Binder mutations against a Clostridium intestinale DUF4325 domain-containing protein

Target sequence: MKIKIGFENEDGSEEIKVFESLKLKGRALRRYLEVQDVLEDAQRVGTFNTSHFDLMMEFIVECFGNKFTTDELLDGVDIEDIYLHYKTLSKEIQDKTTKKMKNISKN

Starting binder: RTKILEMQMFIYEDENGEEVTFPIFYYKKKGKYYVLGIGDEDDVMFSFEASSDEEEELDAIAEDIKKKLIEKWEELQQ

Structure prediction before any mutation:
Amino acid sequence: MKIKIGFENEDGSEEIKVFESLKLKGRALRRYLEVQDVLEDAQRVGTFNTSHFDLMMEFIVECFGNKFTTDELLDGVDIEDIYLHYKTLSKEIQDKTTKKMKNISKN
Amino acid sequence: RTKILEMQMFIYEDENGEEVTFPIFYYKKKGKYYVLGIGDEDDVMFSFEASSDEEEELDAIAEDIKKKLIEKWEELQQ
Repeated sequence: MKIKIGFENEDGSEEIKVFESLKLKGRALRRYLEVQDVLEDAQRVGTFNTSHFDLMMEFIVECFGNKFTTDELLDGVDIEDIYLHYKTLSKEIQDKTTKKMKNISKN
Repeated sequence: RTKILEMQMFIYEDENGEEVTFPIFYYKKKGKYYVLGIGDEDDVMFSFEASSDEEEELDAIAEDIKKKLIEKWEELQQ
């Protein structure tokens, strides 16, 4: 997936840069499962808070190869778009995992 | 610079037992305070600037946003 991040120049103008996510590999899938386990537990218990959103941002940054920081993400992208970007990454990973599980079942 | 002051997951259950979750953010950006709620459908969100960082005011805005999210979600279920 691709995301746009705004960076503020010294003169107050904004420069928009476009980044593309890395291909999904086993390390990224394992990290995703760890992140989702924490988020789902927090939602179930009712303890979802800002530390969980920080974790979502950390996962986004990792998926983009650490080419920007969580601070740059938070400052350069609207919060609702950050949230939706995580949901999009989550869906892409789930879709790929589902396809792999179906192939295993047929074999 | 953006700073998230608070985040919660607001869970709503309608009279048919259908459940939906709406993230709610309190945040500060460029010296101003905001409350944001994100809906279940694409492009559904509500955001309002607060006049202060007082918790009572932020919570009142959040309650108004929750009502708007519920109303929109129930409208889309028809």

All structures and effects on binding here are computed predictions, not measurements.

1. Q: Do the binder mutations p.Met9Gln and p.Asp42Gly leave predicted binding better or worse than in the parent, the best design so far? A: Much worse. Met9 rests against target Phe48 and Tyr83, while Gln9 keeps Phe48 but trades Tyr83 for Gln43. Gly42 grazes target Leu84, where Asp42 has no stable contact. A polar amide may suit the aromatic patch poorly, but either mutation could be responsible.

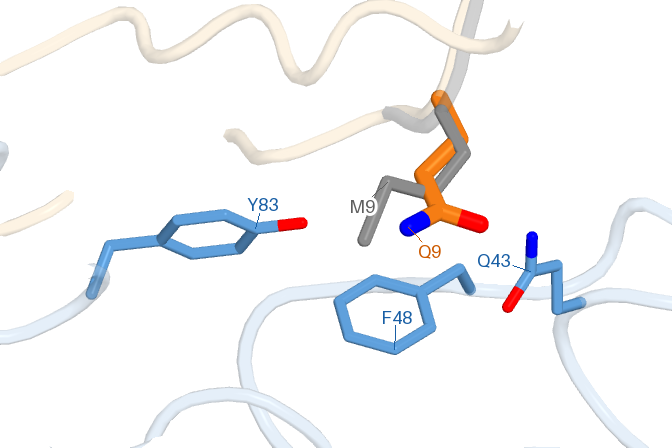
p.Met9Gln beside target Gln43, Phe48 and Tyr83, with the old side chain gray, the new one orange and target residues blue. Throughout, dashed lines are the polar contacts of just the one model drawn; the description keeps to bonds found in a majority of the models.

2. Q: True or false: would p.Leu5Val cost the binder some predicted binding? A: True, the model shows a loss. Leu5 only brushes target Thr50, and the shorter valine makes no lasting contact. So faint a contact hardly explains the result.

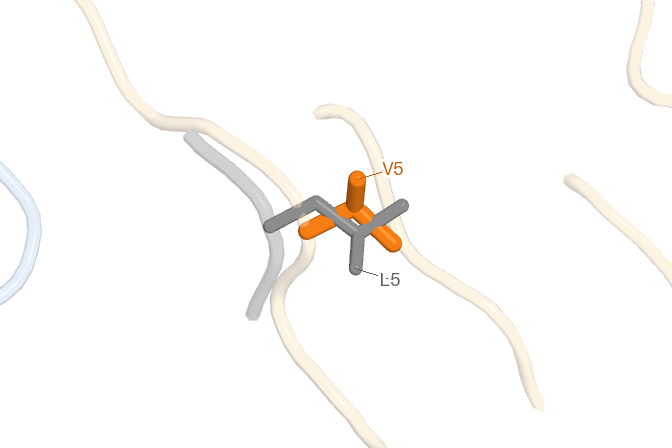
p.Leu5Val, with no target residue near enough to draw.

3. Q: Do p.Glu6Leu and p.Phe25Tyr raise predicted binding? A: They don't; they lower it sharply. In the parent, Glu6 skims target Thr50, and Phe25 sits against target Phe53 and Ile79. The variant cannot be placed reliably, so its contacts are unknown. A hydroxyl may be unwelcome on that nonpolar surface.

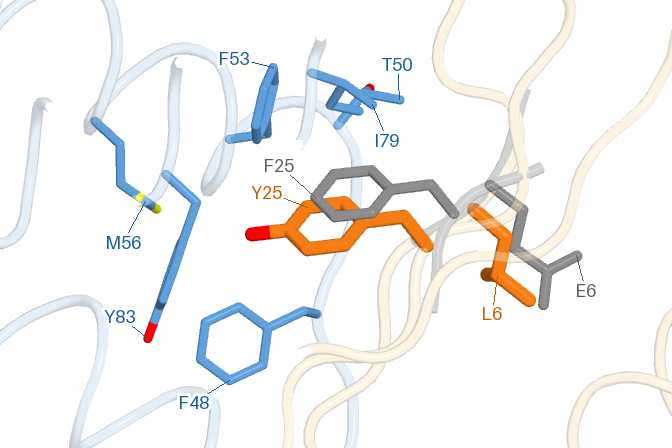
p.Glu6Leu and p.Phe25Tyr with target Phe48, Thr50, Phe53, Met56, Ile79 and Tyr83.

4. Q: Do p.Pro23Ala and p.Lys29Arg make the binder bind better in the model? A: No, predicted binding is far worse. Ala23 still meets target Tyr83, Arg29 preserves the salt bridge to target Asp78, and binder Phe25 now reaches Tyr83 too. These contacts do not account for the drop.

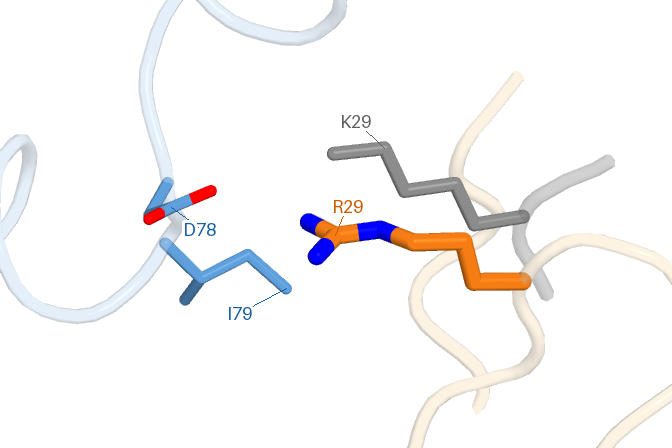
p.Lys29Arg with target Asp78 and Ile79.

5. Q: Going by predicted binding, would I regret ordering p.Met45Val with p.Glu49Lys? A: No, it improves, and this variant becomes the parent. Val45, on the fourth strand, lies against target Glu80 as methionine does. Neither Glu49 nor Lys49 holds a stable contact here. Swapping negative for positive charge may suit the acidic Glu80, though the contacts show no clear cause.

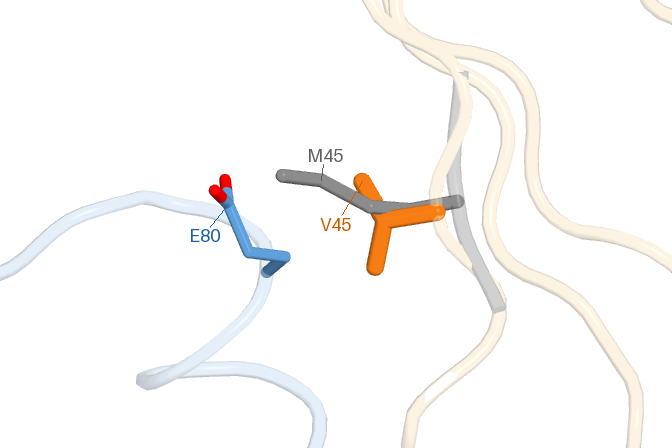
p.Met45Val with target Glu80.

6. Q: Do p.Ile11Thr and p.Phe25Tyr leave predicted binding better or worse than the parent's? A: Worse, so the parent stays. Thr11 gives up a light touch on target Gln43, while Tyr25 keeps target Phe53 and Ile79. Elsewhere, binder Asp40 gains a hydrogen bond to target Tyr83, but binder Ile4, Met9 and Thr21 lose target Thr50, Tyr83 and Gln43, respectively. Both variants with Tyr25 fall behind, though neither isolates it.

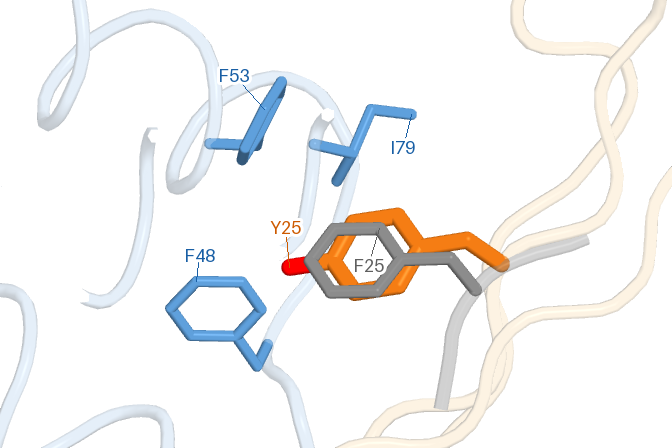
p.Phe25Tyr with target Phe48, Phe53 and Ile79.

7. Q: True or false: would p.Tyr27Asp cost some predicted binding? A: True, and the computed loss is large. Tyr27, on the second strand, covers target Ile79, and with aspartate the model finds no trustworthy arrangement. A short, charged side chain probably makes a poor cover for isoleucine, especially near the target's acidic Asp78.

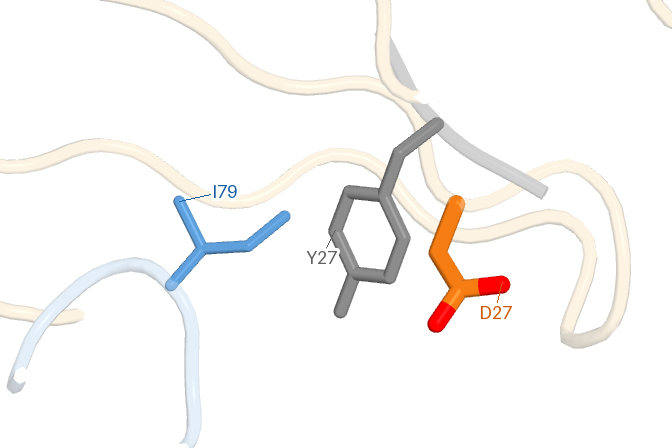
p.Tyr27Asp laid onto the parent's pose, with target Ile79.

8. Q: Does p.Pro23Lys raise predicted binding? A: It doesn't; it lowers it greatly. Lys23 still touches target Tyr83, but binder Met9 shifts from Tyr83 toward target Gln43 and Gly46. Binder Met7 loses target Thr50, and binder Thr21 loses its hydrogen bond to Gln43. A charge in this aromatic neighborhood may cost more than the new salt bridge from binder Lys30 to target Glu8 returns.

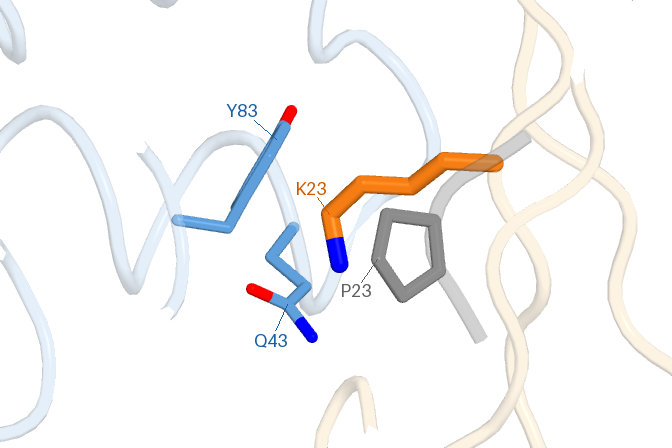
p.Pro23Lys with target Gln43 and Tyr83.

9. Q: Do p.Tyr27Leu and p.Ile38Val make the binder bind better in the model? A: No, predicted binding falls a long way. Leu27 retains target Ile79, while Val38 keeps target Tyr83 but loses Glu80. Binder Ile4 also leaves target Leu74, although binder Asp40 gains a salt bridge to target Lys87. Both side chains shrink, which may loosen the packing.

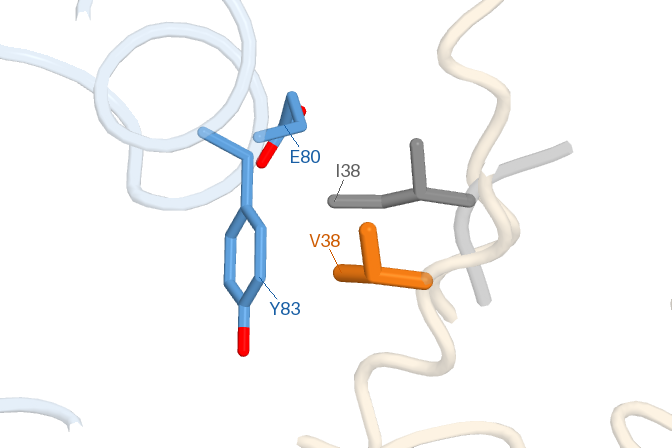
p.Ile38Val with target Glu80 and Tyr83.

10. Q: Going by predicted binding, would I regret ordering p.Met7Arg with p.Lys29Ile? A: Probably; it gets much worse. Met7 lies across target Phe48, Asn49 and Thr50. Arg7 instead hydrogen-bonds to Thr50 and forms a salt bridge with target Asp54, while Ile29 drops a faint contact with target Asp78. The binder shifts, and its Ile4 loses Thr50 and Phe53. The new polar bonds apparently cannot replace the lost packing.

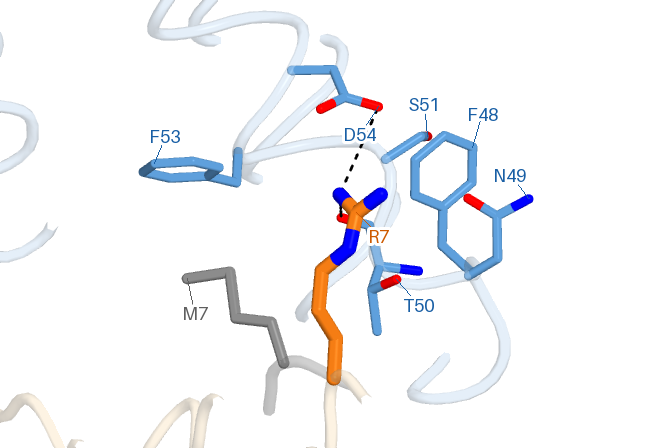
p.Met7Arg with target Phe48, Asn49, Thr50, Ser51, Phe53 and Asp54.

11. Q: Do p.Met7Gln and p.Tyr27His leave predicted binding better or worse than the parent's? A: Far worse. Gln7 keeps target Phe48 and Asn49 but loses Thr50, and His27 stays against target Ile79. The binder moves, and its Met9, Ile38 and Asp42 part from target Tyr83, Glu80 and Leu84, respectively. Added polarity at either site could be the cause.

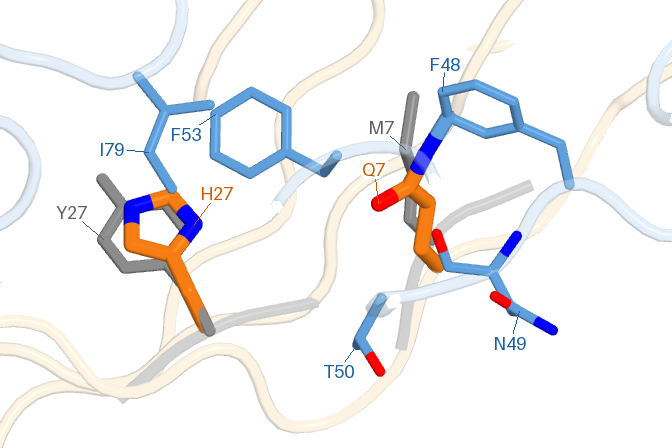
p.Met7Gln and p.Tyr27His with target Phe48, Asn49, Thr50, Phe53 and Ile79.

12. Q: True or false: would p.Asp42Phe cost some predicted binding? A: True, a great deal is lost in the model. In this parent, the loop residue Asp42 leans on target Leu84, but the variant has no dependable placement. Phenylalanine might seem a natural partner for leucine, yet the loop may need aspartate's charge or backbone preferences.

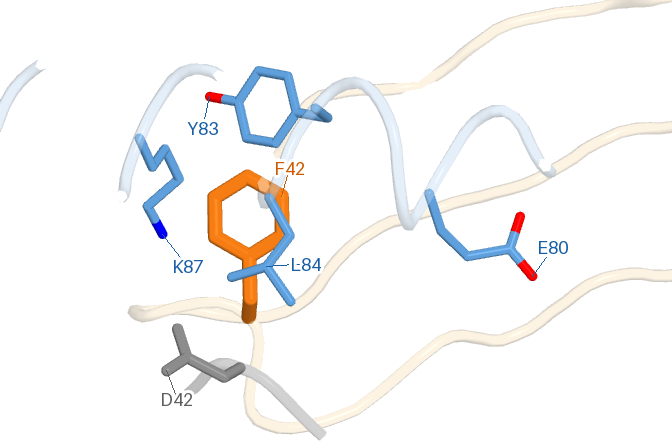
p.Asp42Phe laid onto the parent's pose, with target Glu80, Tyr83, Leu84 and Lys87.

13. Q: Do p.Thr21Asn and p.Pro23Leu raise predicted binding? A: They do, and both pass into the new parent. Asn21 hydrogen-bonds to target Gln43 as threonine does, now through that residue's backbone. Leu23 reaches target Phe48 as well as Tyr83, while binder Met9 moves from Tyr83 to Gln43 and Gly46. Leucine plausibly fills the space between the aromatic rings, with more reach than alanine and without lysine's charge, but Asn21 may share the credit.

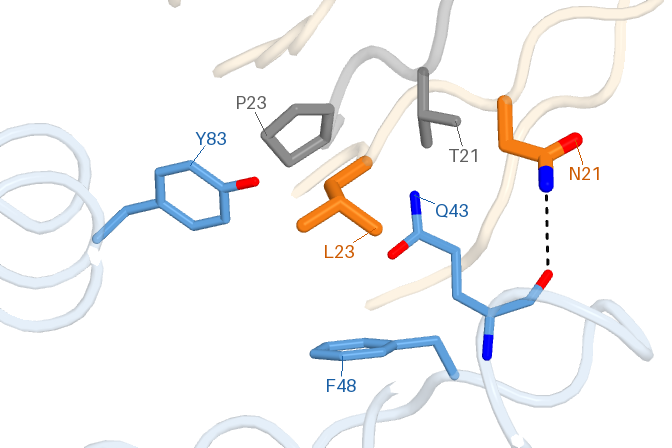
p.Thr21Asn and p.Pro23Leu with target Gln43, Phe48 and Tyr83.

14. Q: Do p.Ile4Ala and p.Asp40Leu make the binder bind better in the model? A: No, predicted binding drops steeply. In the parent, Ile4 nestles against target Phe53 and Leu74, while Asp40 hydrogen-bonds to target Tyr83 and pairs with Lys87. The variant's position is uncertain. Alanine lacks the bulk and leucine the polar groups for those roles, so either could matter.

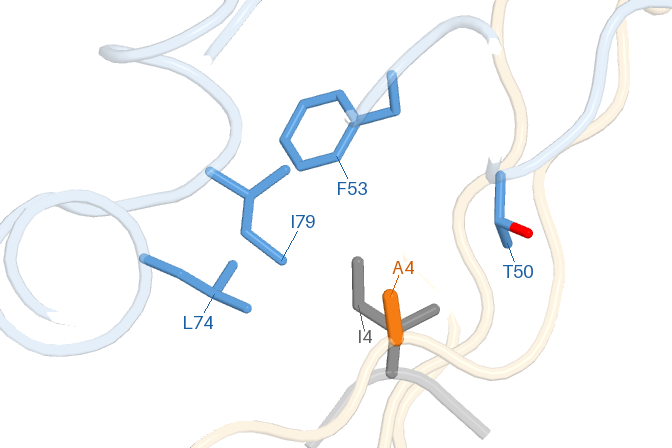
p.Ile4Ala with target Thr50, Phe53, Leu74 and Ile79.

15. Q: Going by predicted binding, would I regret ordering p.Met7Ile? A: No, it improves, making this variant the parent. Ile7 keeps target Phe48, Asn49 and Thr50 and adds Phe53. Binder Ile4 regains Thr50, though binder Ile38 loses target Glu80. A branched, nonpolar side chain suits a strand and probably fills this patch more snugly than methionine, without the polarity of arginine or glutamine.

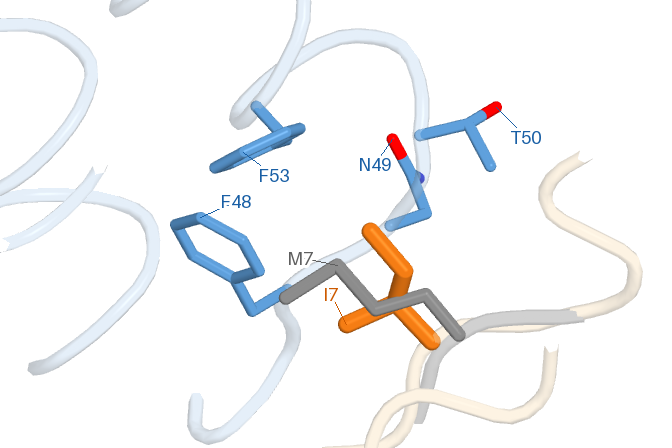
p.Met7Ile with target Phe48, Asn49, Thr50 and Phe53.

16. Q: Do p.Phe25Met and p.Lys49Glu leave predicted binding better or worse than the parent's? A: Much worse, and neither is kept. Met25 still touches target Phe53 and Ile79, but Glu49 abolishes the salt bridge that Lys49 makes with target Glu80 in this parent. Binder Leu36 loses Ile79, and binder Asp40 loses target Tyr83. The charge reversal, the missing ring or both may be responsible.

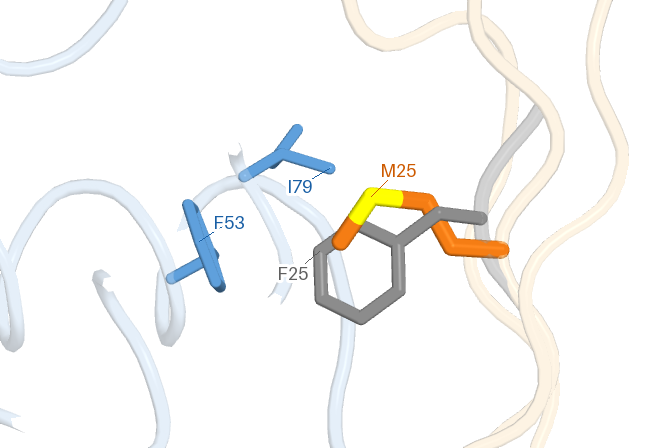
p.Phe25Met with target Phe53 and Ile79.

The best design is variant 15, which carries p.Met7Ile, p.Thr21Asn, p.Pro23Leu, p.Met45Val and p.Glu49Lys. It is predicted to bind far better than the starting binder, and its interface is modelled with confidence.

Final binder: RTKILEIQMFIYEDENGEEVNFLIFYYKKKGKYYVLGIGDEDDVVFSFKASSDEEEELDAIAEDIKKKLIEKWEELQQ

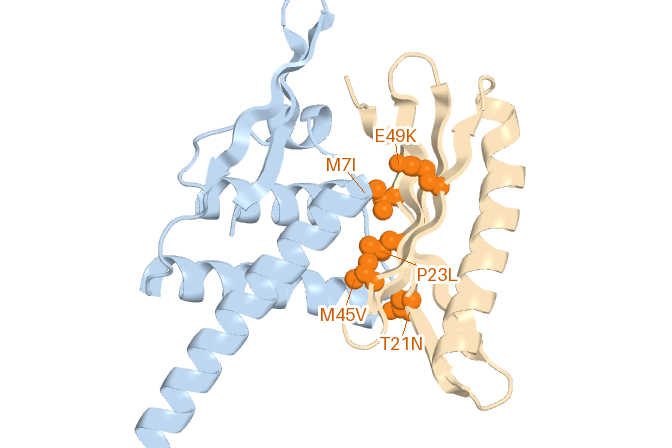
The whole final complex, with the target pale blue, the binder pale orange and side chains that differ from the start as orange spheres.

Against this target, the predictions favor close nonpolar packing from the binder's strands. Isoleucines at binder positions 4 and 7 together cover target Phe48, Thr50, Phe53 and Leu74. Binder Met9 and Leu23 meet Phe48, and binder Leu23, Ile38 and Val45 surround target Tyr83. Target Ile79 appears to want large side chains, supplied by binder Phe25, Tyr27 and Leu36.

Around that core, the predictions favor complementary charges, with binder Asp40 and Asp43 facing target Lys87 and binder Lys49 facing target Glu80. Many mutations come in pairs, so the firmest single-site evidence is for isoleucine at binder position 7 and against valine at 5, lysine at 23, aspartate at 27 and phenylalanine at 42. More broadly, the predictions argue against shrinking the packing side chains or making them polar, even when doing so adds a hydrogen bond or salt bridge.